Worked Problems on a Nanobody Against a DUF2383 Domain-Containing Protein

The target is a DUF2383 domain-containing protein from Emticicia, and the site in question mixes unlike chemistries. Greasy side chains lie along its helices, a row of glutamates sits beside them, and a nearby loop offers aromatic rings next to charged residues. A binder here has to bury nonpolar surface, answer negative charge, and do both with neighboring side chains. The binder is a nanobody, whose three binding loops are called CDR1, CDR2 and CDR3. Structures and outcomes alike are computed: every effect on binding comes from a structure prediction model's scoring of the interface, and none is measured.

Target sequence: MQNNSKDILRELVSIFKINLSRARVYEKLLGMTANHDLNSHFQEQLNDSNRMVKELELIFNEAIEDSEKKVLFEDLQLSQPQFYFGMAQNSDNIPTIVISCKFGDEYLKGKYQKAMQFFDFRYFPKLKNIMNKYVSNIHHMMQVLEITFSDNKLLPS

Starting nanobody: EVQLQASGGGLVQPGGSLRLSCAASGIEINYFRWSWYRQAPGKQREVVATITINGVTRYQDSVEGRFTISRDMAKNTVYLQMNSLKPEDTAVYFCNAFNVFNKGADYWGQGTQVTVSS

A model of the two together, with the target as the first chain:
Amino acid sequence: MQNNSKDILRELVSIFKINLSRARVYEKLLGMTANHDLNSHFQEQLNDSNRMVKELELIFNEAIEDSEKKVLFEDLQLSQPQFYFGMAQNSDNIPTIVISCKFGDEYLKGKYQKAMQFFDFRYFPKLKNIMNKYVSNIHHMMQVLEITFSDNKLLPS
Amino acid sequence: EVQLQASGGGLVQPGGSLRLSCAASGIEINYFRWSWYRQAPGKQREVVATITINGVTRYQDSVEGRFTISRDMAKNTVYLQMNSLKPEDTAVYFCNAFNVFNKGADYWGQGTQVTVSS
Repeated sequence: MQNNSKDILRELVSIFKINLSRARVYEKLLGMTANHDLNSHFQEQLNDSNRMVKELELIFNEAIEDSEKKVLFEDLQLSQPQFYFGMAQNSDNIPTIVISCKFGDEYLKGKYQKAMQFFDFRYFPKLKNIMNKYVSNIHHMMQVLEITFSDNKLLPS
Repeated sequence: EVQLQASGGGLVQPGGSLRLSCAASGIEINYFRWSWYRQAPGKQREVVATITINGVTRYQDSVEGRFTISRDMAKNTVYLQMNSLKPEDTAVYFCNAFNVFNKGADYWGQGTQVTVSS
């Protein structure tokens, strides 16, 4: 029943904040390893987060008045994926960073999938296409990380 | 098919009131920023009132305090309540829906004439 545009904007702000945190972590990972194939994947993830941030800023500039921004953006309770990306940002241990990214990215993938089920994308088809692509790219990155770190107690199967 | 049907105009004396309606079909009004524009003879079309998807309103200085933009989600209709009307408010009034999520979708209603004359 609910066509609540405020819930849509709140969800988009959540995705925006997650991708800001996520971008910092993948940018950090680029500086920490010499593995060229792995860095190519990290660069793709960084580019995806930066593009999502840019696309959402365009929507916010049109959808949100300056007087509304404080209410929408200053909910300071961190979401689960922001927390995991914060843990990753605060670590110098690559396996710890990778595990934290996997948890954050699994949650972010779920948020994109839920948004694609809940939102009426007749009104923003570009964002649906971007979310579909990024769910696929996150899934692929998780497979790459699993292969690369399979014997390091990253996660039980 | 998207249609915006503006209505409620007419002839009124100075100090009078009118309520304009913009009934929407083919879209759900909560996904759009809504504006009322007006165009007087020999002048350019100008924005009079705007309501955001979150319900925040803005008004042209000349109408603030006299005009109120509002939405009725159940009727899928946007309104402009015009009070204390003045001769300078005489114009054709148009409603506009702007898709803030996809800048390529902008819809206009046909105008409704408002004439304020003694």

Residues are numbered sequentially along each chain, so the nanobody numbers follow no antibody scheme. In the starting model, the nanobody's F101 (CDR3) packs against the target's I8, L12, I59 and F124. Its R33 (CDR1) and K103 (CDR3) form salt bridges with the target's E62, and its R58 (CDR2) forms one with E65. Its Y31 (CDR1) lies against I8, D120, Y123 and F124.

Each round asks what a mutation does to the parent sequence, meaning the best design so far. A mutation set is carried forward only if the model prefers it to that parent.

1. Y31F removes a hydroxyl from an aromatic side chain in CDR1. What happens to predicted binding? Prediction: essentially nothing changes, and the parent sequence stays. Y31 touches the target's I8, D120, Y123 and F124; F31 keeps all but D120. Elsewhere, the backbone hydrogen bond to S5 passes from I53 to N30, and K103 loses its packing on E62. The likely reason for the tie is that the ring, which both residues share, matters more than the hydroxyl.

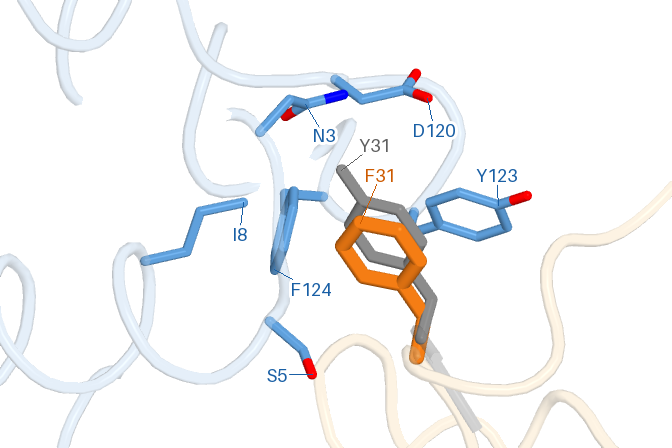
Close-up of Y31F with the old side chain in gray, the new one in orange and target residues including I8, D120, Y123 and F124 in blue. The close-ups each come from a single predicted structure, whose polar contacts are dashed; only those that persist from model to model count as bonds in the text.

2. F98W, N99K and F101L change three CDR3 residues together. Is the loop still suited to the site? Prediction: the triple mutant is far less likely to bind, by the model, and is dropped. In the parent, F98 packs on the target's E62, N99 hydrogen-bonds to the backbone of Y123, and F101 fills the space among I8, L12, I59 and F124. The model finds no trustworthy placement for the mutant, so there are no new contacts to compare. Which of the three does the harm cannot be told from this round.

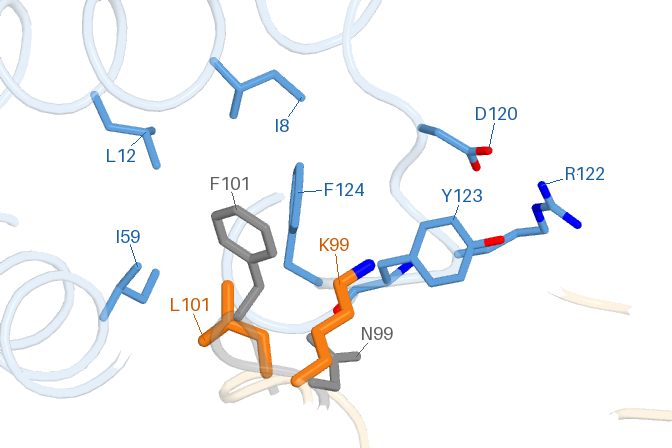
Close-up of F101L and N99K, laid onto the earlier design's pose, with target residues including I8, L12, I59, Y123 and F124.

3. Y31F, R33Y and F101Y spread three mutations over CDR1 and CDR3. Does the parent sequence tolerate them? Prediction: the set is strongly damaging, and the parent stays. Y31F alone made no difference in round 1, so suspicion falls on R33Y, F101Y or the combination. R33 gives the parent a salt bridge with the target's E62 and a hydrogen bond to that residue's backbone; tyrosine has no positive charge to replace the former. F101Y puts a hydroxyl on a ring that sits among nonpolar residues. With no confident model of the mutant, the two cannot be separated.

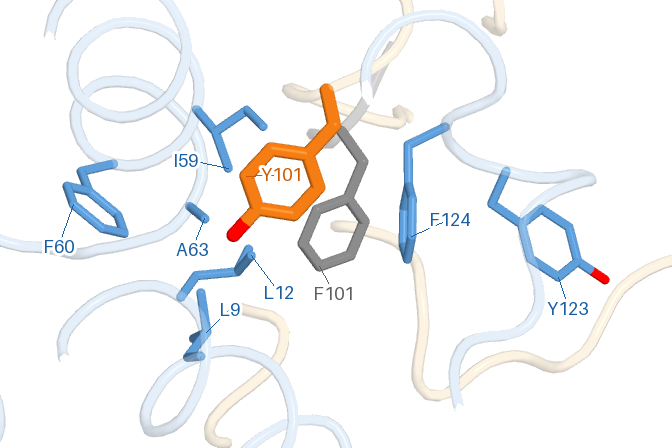
Close-up of F101Y, laid onto the earlier design's pose, with target residues including L12, I59, Y123 and F124.

4. F101M swaps the CDR3 phenylalanine for a flexible, nonaromatic side chain that is still nonpolar. Is being nonpolar enough? Prediction: no; predicted affinity falls sharply, and the parent is kept. F101 packs on the target's I8, L12, I59 and F124, while the methionine version yields no dependable pose. As this mutation stands alone, the loss belongs to it. An aromatic ring seems to be what this pocket calls for.

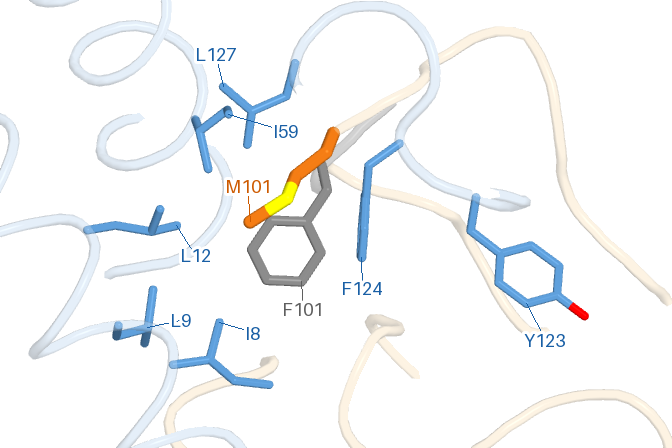
Close-up of F101M with target residues including I8, L12, I59 and F124.

5. T52N puts an amide in place of a small hydroxyl side chain in CDR2. Which does the model prefer? Prediction: asparagine, by a wide margin; the mutant is far more likely to bind, by the model, and becomes the new parent sequence. T52 only packs on the target's E65, whereas N52 hydrogen-bonds to E68. Next door, I53 gains packing on A63, while Y31 gives up its contact with D120. A polar amide is a natural partner for a carboxylate, which may account for much of the gain.

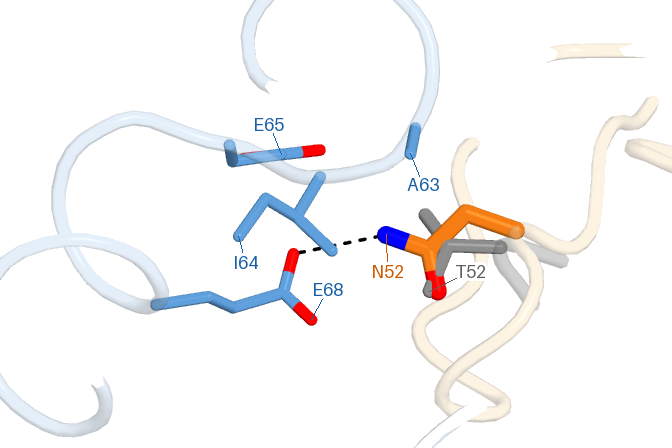
Close-up of T52N with target residues A63, I64, E65 and E68.

6. K103I trades a positive charge in CDR3 for a branched nonpolar side chain, at a site rich in glutamate. Does the trade pay? Prediction: the mutation is advantageous, and it is carried forward. K103 packs on the target's E62 and forms a salt bridge with it; I103 keeps the packing and loses the salt bridge. The contacts alone would not forecast an improvement. One possible reason is that R33 already pairs with E62, leaving a second positive charge with little to add.

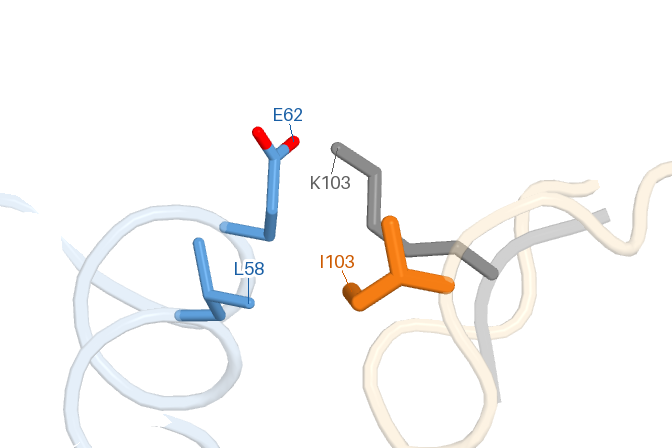
Close-up of K103I with target residues L58 and E62.

7. R33K keeps the positive charge in CDR1 but changes the group that carries it. Does the model care? Prediction: hardly at all; the mutation is tolerated, and the parent sequence is unchanged. Both side chains form a salt bridge with the target's E62 and hydrogen-bond to its backbone. Charge, rather than the particular group bearing it, appears to be what counts here.

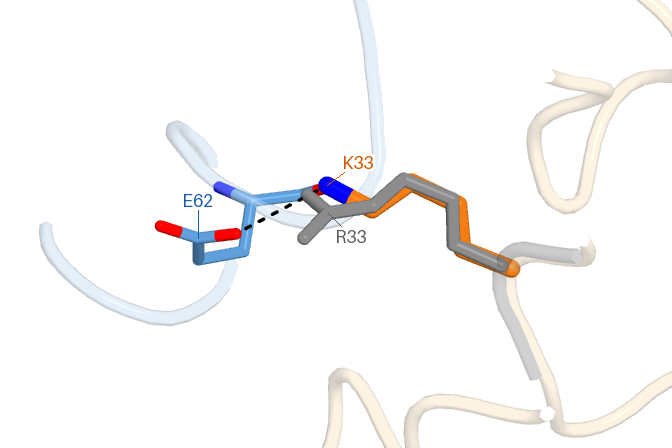
Close-up of R33K with target residue E62.

8. F101W enlarges the aromatic side chain at the CDR3 position tested in round 4. Is there room, and does it help? Prediction: there is room, but predicted affinity stays level, so the parent remains. W101 keeps the contacts of F101 with the target's I8, L12, I59 and F124 and adds L9 and Y123. Its neighbor N102 also gains a hydrogen bond to the backbone of K126. A larger ring evidently suits the pocket, though the contacts do not say why the extra ones bring no gain.

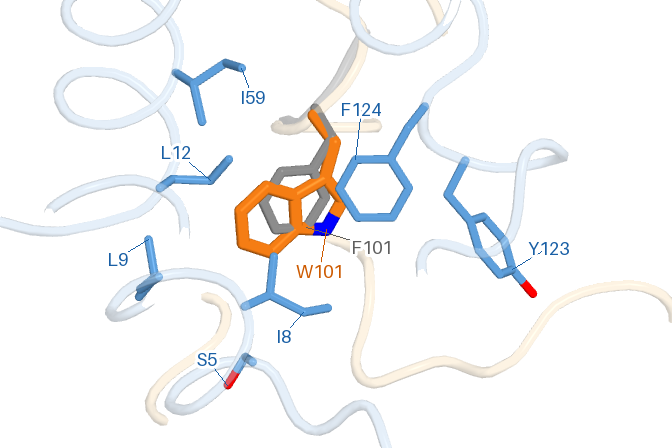
Close-up of F101W with target residues including I8, L9, L12, I59, Y123 and F124.

9. I53V, R58K and F101W combine two conservative CDR2 changes with the tryptophan just seen. Does the company alter the result? Prediction: yes; the triple mutant is more likely to bind, by the model, and becomes the parent sequence. V53 keeps its backbone hydrogen bond to the target's S5 and its packing on S5 and A63, but lets go of L9. K58 preserves both the packing and the salt bridge with E65. W101 again reaches L9 and Y123, and N102 again bonds to the backbone of K126. N54 gains packing on K6, and Y31 loses I8. Since F101W alone made no difference, the benefit may lie in I53V, R58K or the combination; this round cannot say which.

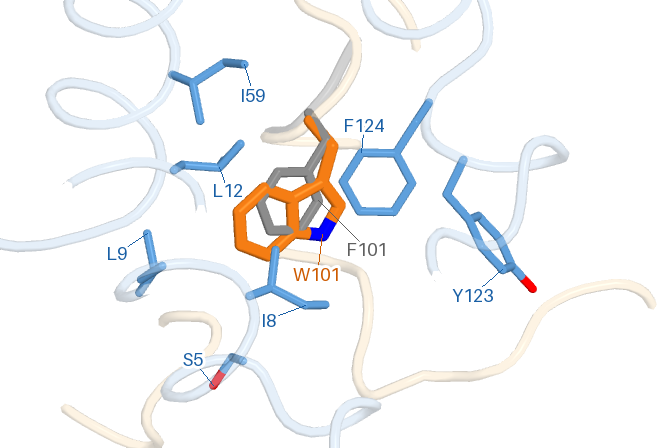
Close-up of F101W in the triple mutant, with target residues including I8, L9, L12, I59, Y123 and F124.

10. N54L replaces a polar CDR2 side chain with a greasy one. What does the exchange cost or earn? Prediction: neither shows; binding is expected to be about the same, and the parent holds. N54 hydrogen-bonds to the target's S5 and E68 and packs on K6. L54 gives up those hydrogen bonds and packs on S5, K6, L9, I64 and E68 instead. The backbone hydrogen bond to S5 also moves from V53 to N30. Nonpolar packing probably makes up for the lost polar contacts.

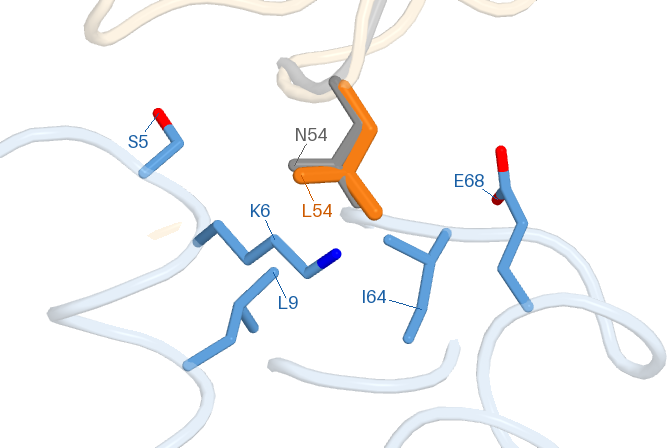
Close-up of N54L with target residues S5, K6, L9, I64 and E68.

11. N30R, Y31A and F98A add a charge to CDR1 and strip an aromatic ring from both CDR1 and CDR3. Can the interface absorb this? Prediction: the set is severely damaging, and the parent sequence stays. N30 has only a marginal contact with the target's N3, but Y31 packs on Y123 and F124, and F98 packs on E62. Alanine is too small to replace either ring, a plausible source of the loss. The model gives no reliable pose, and the three mutations cannot be judged separately.

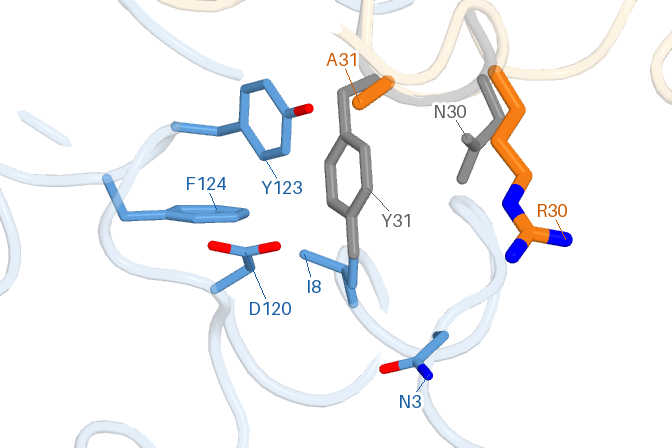
Close-up of Y31A and N30R, laid onto the earlier design's pose, with target residues including N3, Y123 and F124.

12. V56S makes a CDR2 side chain smaller and polar. Does a hydroxyl serve better than a nonpolar group beside the glutamates? Prediction: no; the mutant is less likely to bind, by the model, and is set aside. V56 packs on the target's E68, while S56 shifts to E65. N52 exchanges its hydrogen bond to E68 for ones to E65 and the backbone of E62, and N54 loses its hydrogen bond to S5 and its packing on K6. The drop may reflect the smaller nonpolar surface of serine.

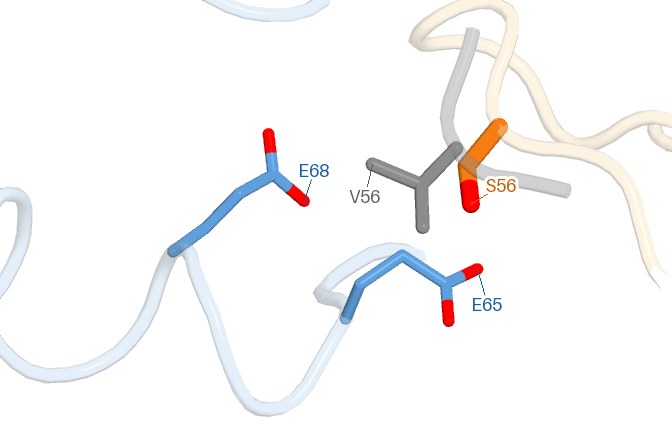
Close-up of V56S with target residues E65 and E68.

13. E28Y removes a negative charge from CDR1 and brings in an aromatic ring. Is the charge needed? Prediction: apparently not; the mutation is tolerated, with no real shift from the parent sequence, which stays. E28 forms a salt bridge with the target's R122, and its backbone hydrogen-bonds to Y123. Y28 loses the salt bridge, keeps the backbone bond and packs on Y123. Aromatic packing probably offsets the missing charge pair.

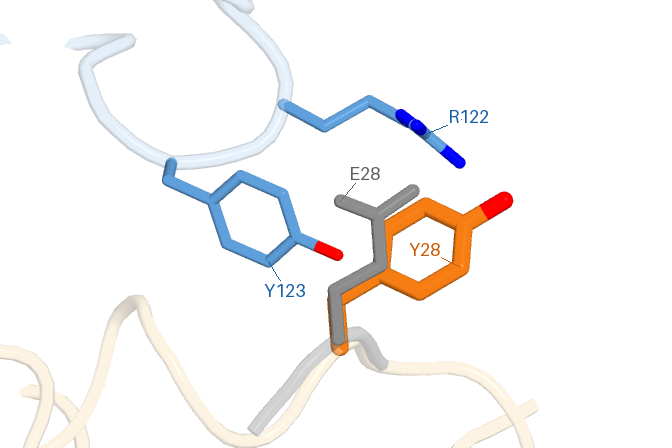
Close-up of E28Y with target residues R122 and Y123.

14. N52R returns to the CDR2 position of round 5, now with a long, positively charged side chain facing glutamates. Does charge beat the amide? Prediction: far from it; predicted affinity drops steeply, and N52 remains in the parent. R52 gains a salt bridge with the target's E65 and a hydrogen bond to the backbone of E62, but the hydrogen bond to E68 is gone. R33 loses its own bond to the E62 backbone, and V53 loses its backbone bond to S5 and its packing on A63. The bulk of arginine may disturb its neighbors, though the contacts do not fully explain so large a fall.

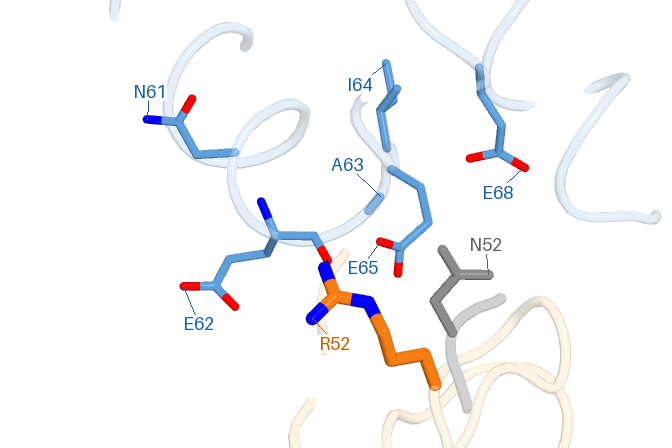
Close-up of N52R with target residues including E62, A63, E65 and E68.

15. N99F places a large nonpolar ring in CDR3, near a loop that already holds aromatic residues. Does it join them productively? Prediction: the mutation is highly damaging, and the parent sequence is retained. N99 hydrogen-bonds to the backbone of the target's Y123. A phenylalanine side chain cannot make such a bond, which is the likeliest reason for the loss. The mutant has no confident pose to show what else changes.

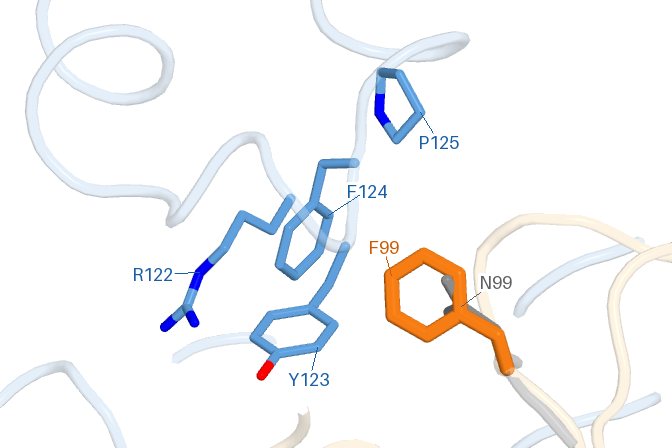
Close-up of N99F, laid onto the earlier design's pose, with target residues R122, Y123, F124 and P125.

16. N30E, Y31L and A105T alter two CDR1 residues and one at the far end of CDR3. How do they fare together? Prediction: they are tolerated as a set, level with the parent, which is not replaced. E30 makes a backbone hydrogen bond to the target's S5, as V53 and the side chain of N54 lose theirs. L31 still packs on Y123 but no longer on F124, and E28 loses its salt bridge with R122. Residue 105 has no steady target contact in either version. The nonpolar leucine may stand in partly for the tyrosine, though opposing effects within the set could be hidden.

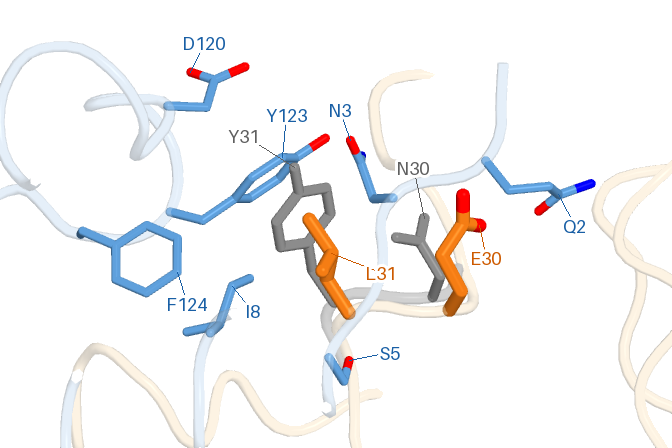
Close-up of Y31L and N30E with target residues including N3, S5, D120, Y123 and F124.

17. Y31R, N54Q and K58H change one CDR1 and two CDR2 residues. Do these polar replacements keep the interface intact? Prediction: the set is far less likely to bind, by the model, and the parent stands. Y31 packs on the target's Y123 and F124, N54 hydrogen-bonds to S5 and E68, and K58 forms a salt bridge with E65. Histidine is often uncharged, so K58H may weaken that last pairing, but Y31R or N54Q could matter as much. No confident pose is available to divide the blame.

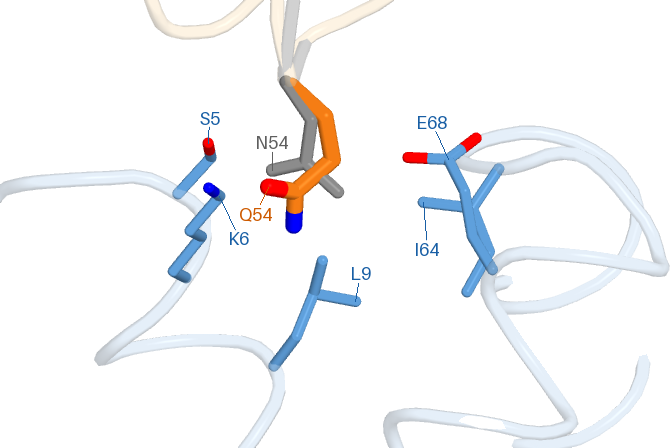
Close-up of N54Q, laid onto the earlier design's pose, with target residues S5, K6, L9, I64 and E68.

The best design overall is the parent sequence from round 9, which carries T52N, K103I, I53V, R58K and F101W. By the model, it is far more likely to bind than the starting nanobody.

Final nanobody: EVQLQASGGGLVQPGGSLRLSCAASGIEINYFRWSWYRQAPGKQREVVATINVNGVTKYQDSVEGRFTISRDMAKNTVYLQMNSLKPEDTAVYFCNAFNVWNIGADYWGQGTQVTVSS

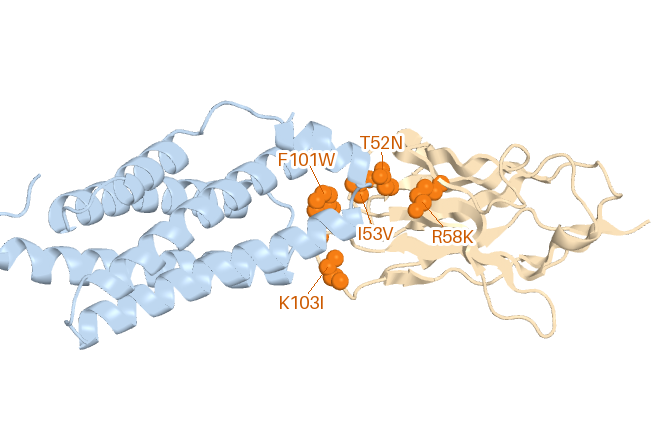
The whole final complex, with the target in pale blue, the binder in pale orange and the side chains that differ from the start as orange spheres.

What does this target want from a binder? The predictions favor a large aromatic side chain at binder position 101, set among the target's I8, L12, I59 and F124. Phenylalanine and tryptophan both serve, while methionine alone fails badly; leucine and tyrosine appear only in failed sets. Position 99 favors asparagine, which bonds to the backbone of Y123, and phenylalanine there is best avoided.

Against the glutamates, the chemistry differs by position. Position 33 accepts either arginine or lysine opposite E62, and position 58 keeps its salt bridge with E65 through either one. Yet more positive charge is not always better: isoleucine outdoes lysine at 103, and arginine at 52 is strongly disfavored where asparagine excels. Position 56 prefers valine to serine.

Some positions are forgiving. Position 28 accepts glutamate or tyrosine, and 54 accepts asparagine or leucine. Position 31 takes phenylalanine in place of tyrosine, and leucine within a tolerated set; alanine and arginine there occur only in sets that fail. Valine at 53 belongs to a successful set but is never tested alone, and the changes at 98 are likewise never isolated, so both lessons remain open.